# Mutating a nanobody against a YlxR domain-containing protein

The target is a YlxR domain-containing protein from Mollicutes.

Target sequence: MMKMKKILKKTNTKIYMIKNNLRKDVVSKEMLDKSALIRVVLNKNNEIFIDLTYKADGRGVYVKNDLNSVKIAKQKNLLSRGLKTKVDLSIYDELEKLFNEQN

Starting nanobody sequence: EVQLVESGGGLVQPGGSLRLSCAASGFTFLIRILSWVRQAPGKGLEWIGRIDFHGDTLYNPSLQSLVTISRDNSKNTLYLQMNSLRAEDTATYYCARHNNVTGVLDYWGQGTTVTVSS

Modelled complex:
């Protein structure tokens, strides 16, 4: 098992990351494939939540699926700008928890 | 500790079907992209396909009609359904996790062996 991990680290697997369905990352402003992004939604009931299915109705804003990007979004409150509403800091805490170990 | 544990391998007759499972722990499964990869005896690695965290799949075109990848985020489990199996599908089957930044497969399971024989 450990031998396989070392051998396979030499393999270039970037071909497995296809960019077909682009959305703007609120932090970098880059257009990234939705598979690299976490969606946060404001629905018609004014509820704000993390939508990992991309199927929830509402206005969406996207942040890169990585902890550093989430921390930058929190520091600058970038979800508020993207959702065009005031955003409770608790949503950023929920986002950060997605990267905690021991799930 | 990141762990991926495959199961469900065994002996199956040609034309048969088999569902493999991969149990994940030590990381937040529901936000990760995962792949299945196989290695036939004496051959190199062959990528089967991947599934992202919202459920969209991408397959190796040569295997697309024979395989289905799914996930159950409530059980932290990845699945590979294989149909119409042939002798050339005999291999060790691995699940592996994509690095969020590089896309490289950074953690692998130990594999489960599937043998297709009469």
């Amino acid at each position: 098992m450990m031998k396989m991990k070392k051998i396979l680290k030499k393999t270039n697997t970037k071909i497995y990351m296809i960019k077909n369905n682009l959305r703007k990352d609120v932090v970098s402003k880059e257009m990234l494939d939705k598979s690299a992004l976490i969606r946060v939604v404001l629905n018609k009931n004014n509820e704000i939540f993390i939508d990992l299915t991309y199927k929830a109705d509402g206005r969406g804003v996207y942040v890169k699926n990585d902890l550093n990007s989430v921390k930058i979004a929190k520091q600058k409150n970038l979800l508020s700008r993207g959702l065009k509403t005031k955003v409770d800091l608790s949503i950023y805490d929920e986002l950060e928890k997605l990267f905690n170990e021991q799930n | 500790e990141v762990q991926l544990v495959e199961s469900g391998g065994g002996l199956v007759q040609p034309g048969g079907s088999l569902r493999l499972s991969c149990a994940a722990s030590g990381f937040t499964f529901l936000i990760r992209i995962l792949s299945w990869v196989r290695q036939a005896p004496g051959k190199g690695l062959e990528w089967i396909g991947r599934i992202d965290f919202h459920g969209d799949t991408l397959y190796n075109p040569s295997l697309q009609s024979l395989v289905t990848i799914s996930r159950d985020n409530s059980k932290n489990t990845l699945y590979l359904q294989m149909n119409s199996l042939r002798a050339e599908d005999t291999a060790t089957y691995y699940c592996a996790r994509h690095n969020n930044v590089t896309g490289v497969l950074d953690y692998w399971g130990q594999g489960t062996t599937v043998t297709v024989s009469s």

All structures and outcomes here are computed predictions, and none has been measured.

1. The binder mutations His54Tyr in CDR2 and Gly103Leu and Leu105Met in CDR3 together rank far better than the starting design. In a shifted pose, binder Tyr54 keeps the histidine's contacts with target Lys34, Thr53 and Tyr54 and adds Ser35. Leu103 reaches target Met17, whereas glycine only grazed Thr13, and position 105 moves from target Thr13 to Leu8. The larger side chains at 54 and 103 may fill the interface better, though no single mutation can take the credit. This variant becomes the current lead.

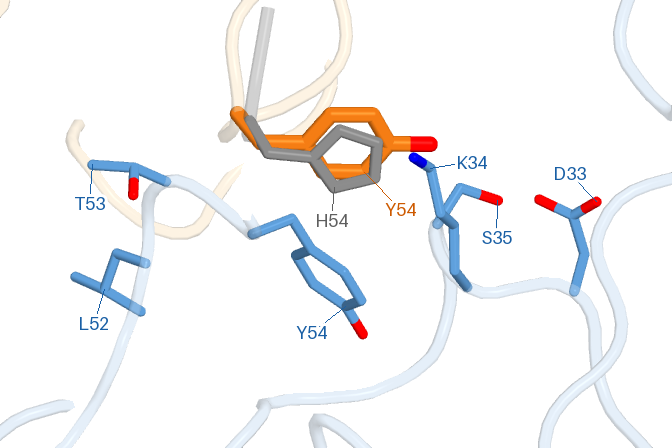
His54Tyr near target Asp33 to Ser35 and Leu52 to Tyr54, with the old side chain gray, the new one orange and target residues blue. Only one of the repeated predictions is pictured each time, with dashes for its possible hydrogen bonds; the description keeps to bonds found in a majority of the models.

2. Thr28Asn in CDR1 with Asp52His in CDR2 ranks worse than the current lead. Asn28 keeps the hydrogen bond to the backbone of target Leu98 but loses threonine's packing against that residue, perhaps for lack of a methyl group. His52 sits more closely against target Ser35, while binder Asn100 loses its bond to the backbone of target Asn65. Either mutation could be responsible, and neither is kept.

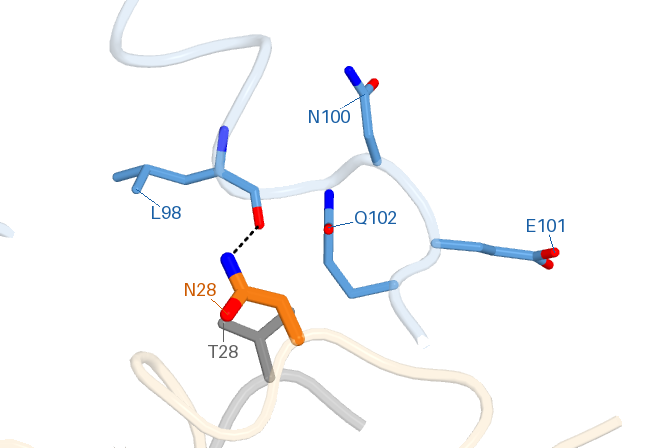
Thr28Asn near target Leu98, Asn100, Glu101 and Gln102.

3. Ile33Thr in CDR1 is predicted to stabilize the complex and joins the current lead. Isoleucine rested against target Ser35, which the smaller threonine only brushes. As the pose shifts, binder Asp52 gains a salt bridge to target Lys34 and a hydrogen bond to Ser35, although CDR1 loses some packing on target Leu52 and Leu98. Trimming one side chain may let its neighbors approach the target more favorably.

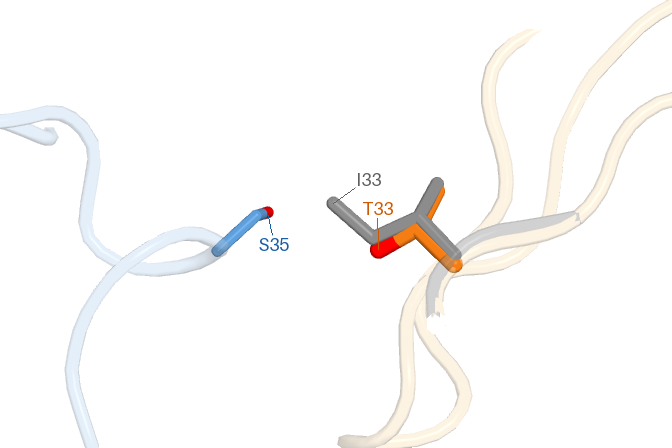
Ile33Thr beside target Ser35, with the old binder laid onto the new pose.

4. Asp52Asn, Phe53Leu and Asn99Asp are predicted to be tolerated, ranking about level with the current lead, which stays in place. Neutral Asn52 gives up the salt bridge to target Lys34 but still hydrogen bonds to Ser35. Position 53 trades target Ile38 and Leu52 for Ser35, and position 99 has no lasting contact in either form. Binder Thr28 regains its packing against target Leu98, possibly offsetting the losses.

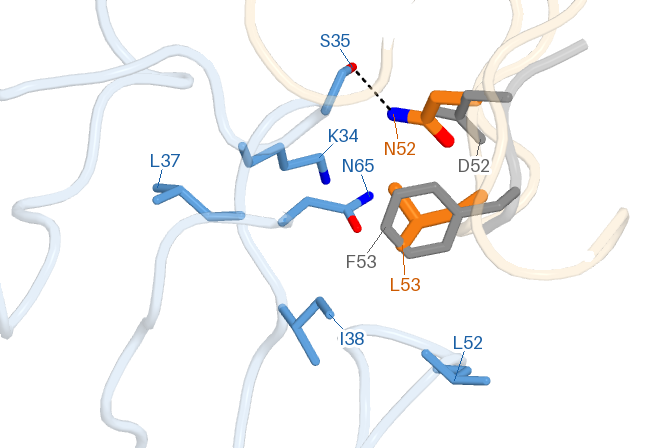
Phe53Leu and Asp52Asn near target Lys34, Ser35, Ile38 and Leu52.

5. Asp52Asn alone leaves the ranking essentially unchanged and is not carried forward. Again the hydrogen bond to target Ser35 survives and the salt bridge to Lys34 goes, while CDR1 recovers contacts with target Leu52 and Leu98. The charge appears dispensable, which is plausible because a salt bridge must repay the cost of pulling both partners away from water.

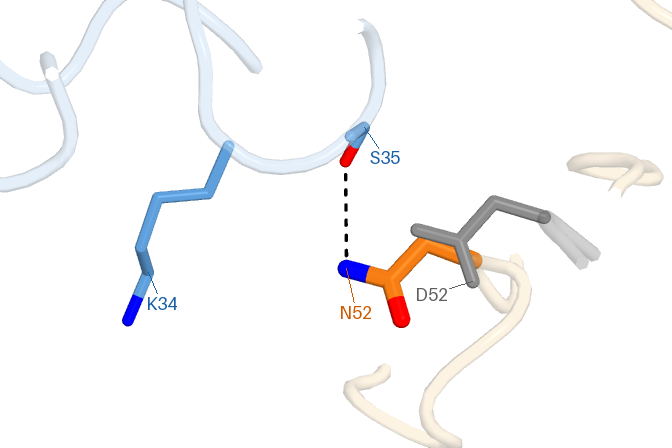
Asp52Asn beside target Lys34 and Ser35.

6. Pairing Asp52Gly with Phe53Tyr is predicted to destabilize the complex, so the current lead stands. Glycine has no side chain to bond with target Lys34 or Ser35. In the altered pose, Tyr53 contacts target Ser35, Leu52 and Tyr54 and bonds to the backbone of Leu37, but binder Tyr54 loses its bonds to the backbone of target Leu37 and Arg39. The new contacts may not make up for emptying position 52.

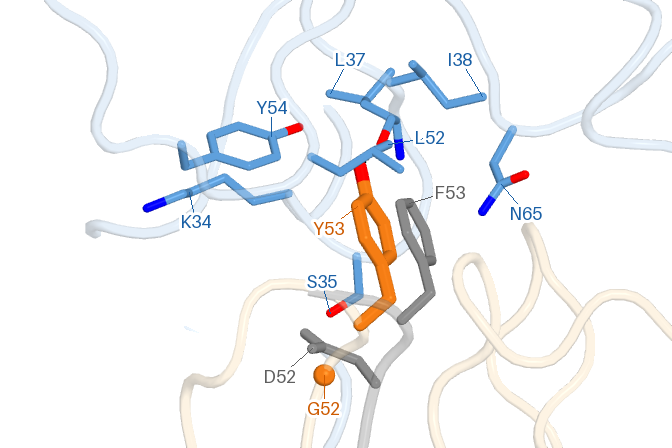
Phe53Tyr and Asp52Gly near target Lys34, Ser35, Leu37, Leu52 and Tyr54.

7. Thr33Arg, Tyr54Ala and Leu103Ile rank far worse and are dropped. Alanine still touches target Thr53 and Tyr54, but loses the tyrosine's reach to Lys34, Arg39 and Leu52 and its hydrogen bonds to the target backbone. Arg33 bonds to target Ser35 as binder Asp52 loses its polar contacts, and position 103 moves from target Asp33 and Ser35 to Tyr16. Removing the ring is a likely cost, though this trial does not isolate it.

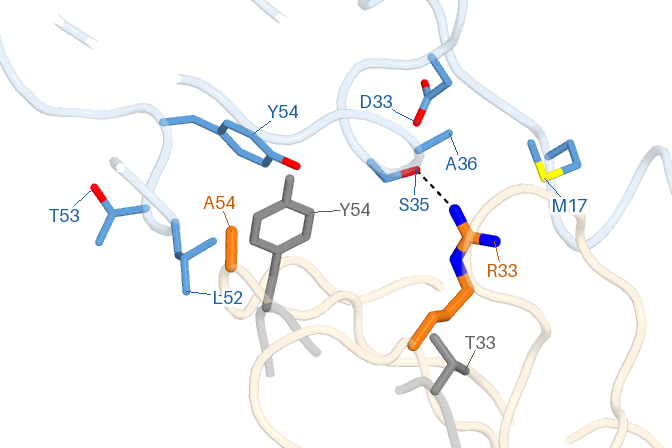
Tyr54Ala and Thr33Arg near target Ser35, Leu52, Thr53 and Tyr54.

8. With Thr28Gln, Phe29Thr and His98Met, the design ranks about the same, and the current lead is retained. The longer Gln28 keeps the bond to the backbone of target Leu98 and adds bonds to that of Lys97 and Asn100. Binder positions 29 and 98 have no stable target contact before or after. Losses elsewhere, including the contact of binder Ile31 with target Phe99, may cancel the extra hydrogen bonds.

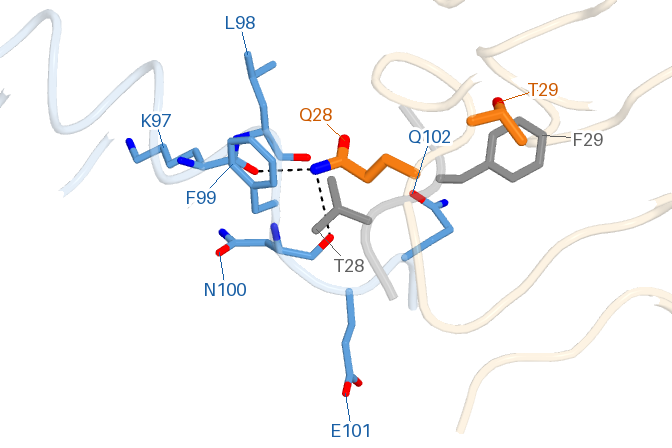
Thr28Gln and Phe29Thr alongside target Lys97 to Gln102.

9. Ile31Met with Leu103Ser is predicted to be strongly damaging and is discarded. Met31 keeps its backbone bond to target Asn65 and its contact with Leu98, but exchanges Phe99 for Ile38 and Leu52. Small, polar Ser103 loses leucine's contacts with target Asp33 and Ser35. Binder Thr28 also loses its bond to target Leu98, and binder Leu30 leaves target Leu52, so the harm could arise in either CDR1 or CDR3.

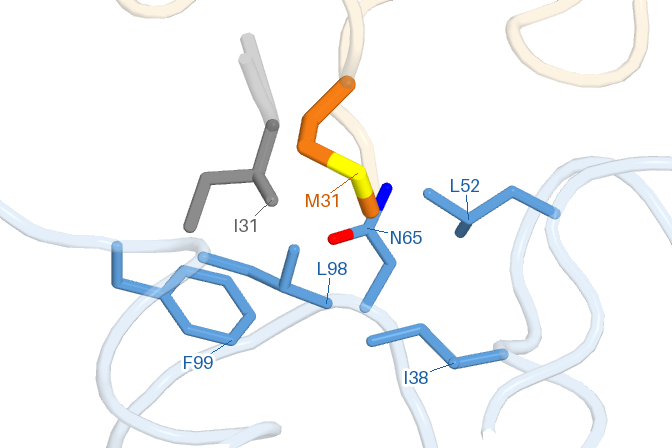
Ile31Met among target Ile38, Leu52, Asn65, Leu98 and Phe99.

10. Phe27Leu and Asp52Tyr together rank better, and both enter the current lead. Position 27 remains peripheral, skimming target Glu101 instead of Gln102. Tyr52 lies against target Ser35 without aspartate's salt bridge or hydrogen bond. The pose shifts, taking binder Phe53 from target Ile38 and Leu52 to Ser35 and Tyr54. Binder positions 52 to 54 are now all aromatic, and their broad surfaces may suit this patch better than the polar contacts did.

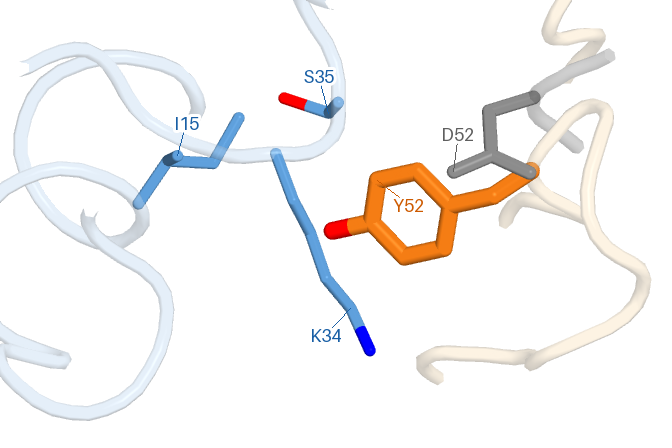
Asp52Tyr near target Ile15, Lys34 and Ser35.

11. Thr28Ile plus Leu30Gly ranks worse and is set aside. Isoleucine touches target Leu98 and Asn100, but lacks threonine's hydroxyl and loses the hydrogen bonds to their backbone. Gly30 gives up most of leucine's hydrophobic contact with target Leu52 and may also loosen the loop. Either loss could account for the result.

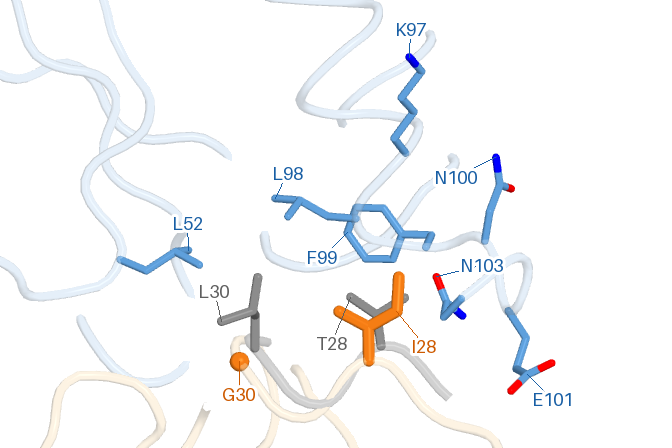
Thr28Ile and Leu30Gly near target Leu52, Leu98 and Asn100.

12. Leu27Phe, Tyr52Asp and Leu103Gly, all returns to starting residues, are predicted to destabilize the complex greatly. Asp52 restores the salt bridge to target Lys34, while Phe27 and Gly103 make only glancing contacts. In the new pose, binder Phe53 parts from target Tyr54, binder Tyr54 from target Ser35, and binder Val101 from target Lys64. The charge pair apparently cannot replace this packing, and the current lead stays.

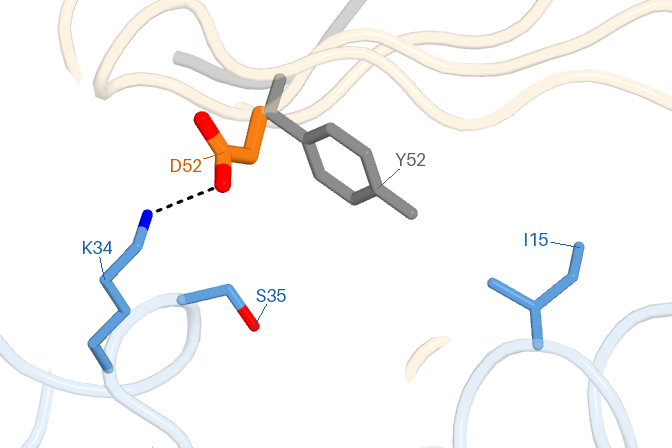
Tyr52Asp near target Ile15, Lys34 and Ser35.

13. Combining Leu27Phe with Phe53Leu ranks worse, and neither is adopted. Phe27 only brushes target Glu101 and Asn103. Leu53 holds on to target Ser35 but loses target Tyr54 as the pose moves. A branched aliphatic side chain may be unable to span both residues as the flat ring does.

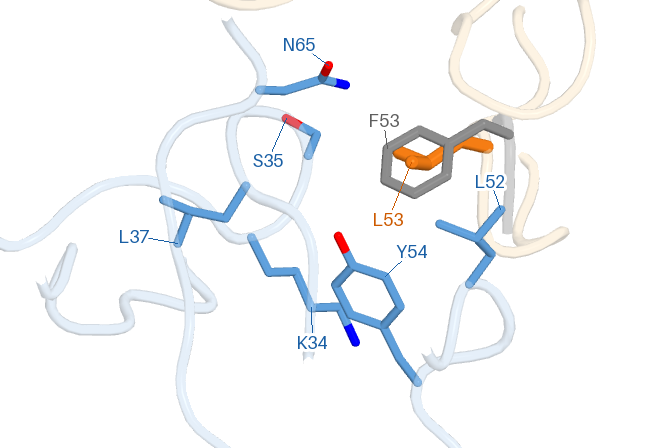
Phe53Leu near target Ser35, Leu37, Leu52 and Tyr54.

14. By itself, Phe53Leu ranks far worse, so phenylalanine stays. Its contacts with target Ser35 and Tyr54 give way to faint ones with Leu37, Ile38, Leu52 and Asn65, and binder Thr28 detaches from target Leu98. Leucine was tolerated in trial 4, where the ring it replaced had different partners, so the ring's value seems to depend on pose and neighbors. The slight contacts at position 27 do not explain why trial 13 was milder.

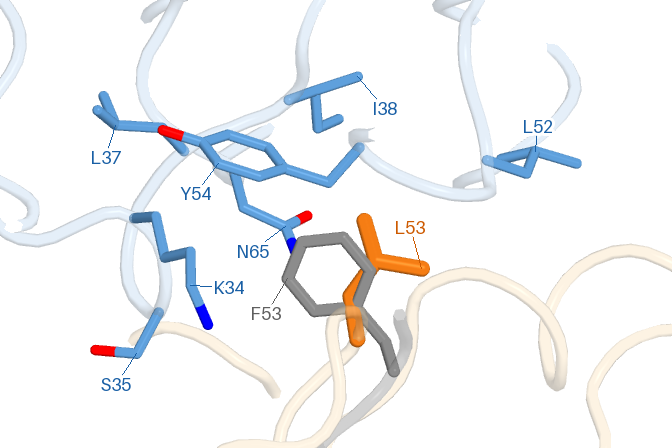
Phe53Leu among target Ser35, Leu37, Ile38, Leu52, Tyr54 and Asn65.

15. Asp56Glu with Val101Tyr is predicted to be damaging and is not kept. The longer Glu56 forms a salt bridge with target Lys34, which aspartate hardly reached. Tyr101 keeps valine's contact with target Lys64 and adds Ala36 and Asp66. The pose shifts, but these contacts do not explain the decline, and they show that a variant can gain interactions yet rank worse.

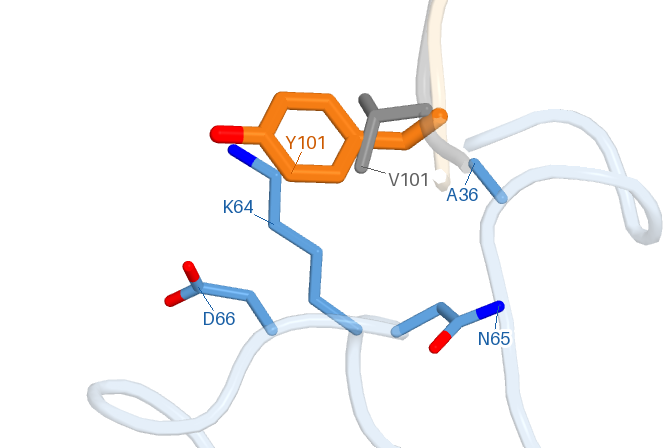
Val101Tyr near target Ala36, Lys64, Asn65 and Asp66.

16. Thr102Ser in CDR3 is predicted to be neutral, leaving the current lead as it is. Neither side chain engages the target consistently, which probably explains why removing a methyl group matters so little. A new contact between binder Leu58 and target Ile15 brings no evident advantage.

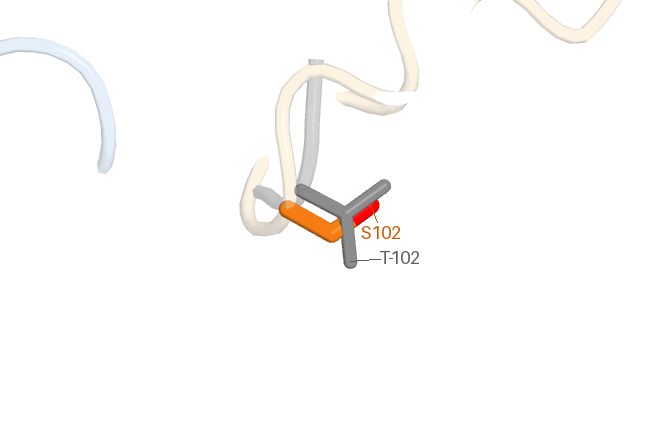
Thr102Ser, with no target residue close enough to be drawn.

17. Tyr54Asp ranks far worse and is rejected. The binder's tyrosine lay across target Lys34, Ser35, Thr53 and Tyr54, whereas aspartate forms a salt bridge with Lys34 and otherwise rests only on Thr53. This single mutation suggests that broad coverage by the ring is worth more than a complementary charge, in agreement with trials 1 and 7.

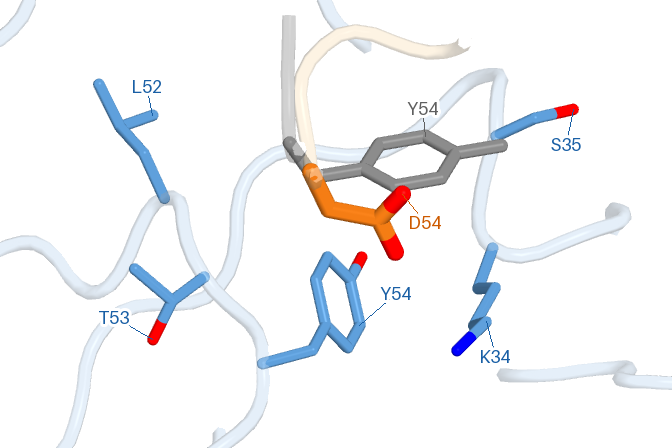
Tyr54Asp near target Lys34, Ser35, Leu52, Thr53 and Tyr54.

18. Tyr52Asn is predicted to destabilize the complex severely, so tyrosine remains. Packing against target Ser35 is replaced by a hydrogen bond, the pose shifts, and binder Asn100 loses its bond to the backbone of target Asn65. Since asparagine and aspartate ranked alike in trial 5, tyrosine's bulk probably supports the pose in a way that neither small polar residue can.

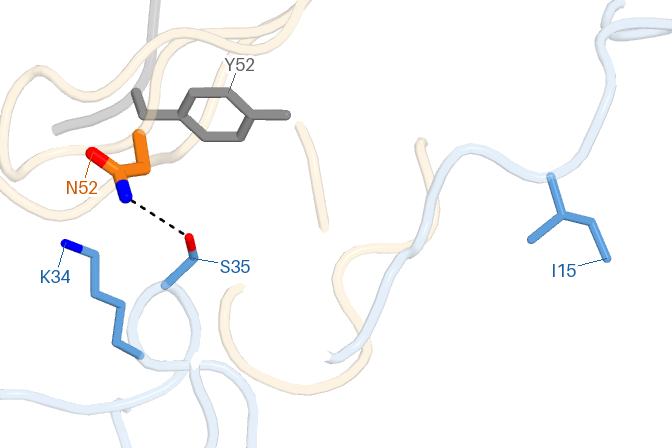
Tyr52Asn near target Ile15, Lys34 and Ser35.

The best design overall is the one from trial 10. It carries Phe27Leu, Ile33Thr, Asp52Tyr, His54Tyr, Gly103Leu and Leu105Met, ranks far better than the start, and has a confidently predicted interface.

Final sequence: EVQLVESGGGLVQPGGSLRLSCAASGLTFLIRTLSWVRQAPGKGLEWIGRIYFYGDTLYNPSLQSLVTISRDNSKNTLYLQMNSLRAEDTATYYCARHNNVTLVMDYWGQGTTVTVSS

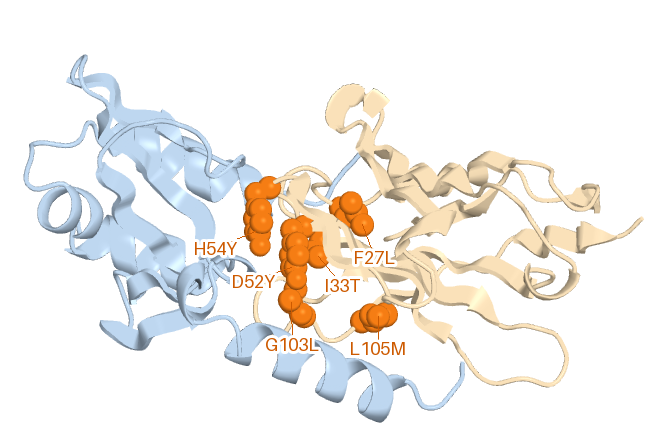
The whole final complex, with the target pale blue, the binder pale orange and side chains that differ from the start as orange spheres.

Against this target, the predictions most clearly favor an aromatic CDR2. Binder Tyr52, Phe53 and Tyr54 together cover target Lys34, Ser35, Thr53 and Tyr54, and each of the non-aromatic replacements tried singly in the best design ranks far worse. Nearby, at binder position 33, a small threonine is predicted to be advantageous over isoleucine.

In CDR1, the predictions favor a residue at 28 that can hydrogen bond to the target backbone around Leu98, with hydrophobic Leu30 against target Leu52 and Ile31 against target Leu98 and Phe99. In CDR3, the favored design places polar Asn100 at target Asn65, compact Val101 at target Lys64 and Met105 at target Leu8, and keeps leucine at 103. These preferences are less certain, because they come from combined mutations and binder Asn100 was never varied. Binder positions 29, 98, 99 and 102 tolerate the substitutions tried.

The predictions argue against shrinking the CDR2 rings, giving up packing for a salt bridge to target Lys34 or a hydrogen bond to target Ser35, and, more tentatively, cutting back the binder's leucines at 30 and 103.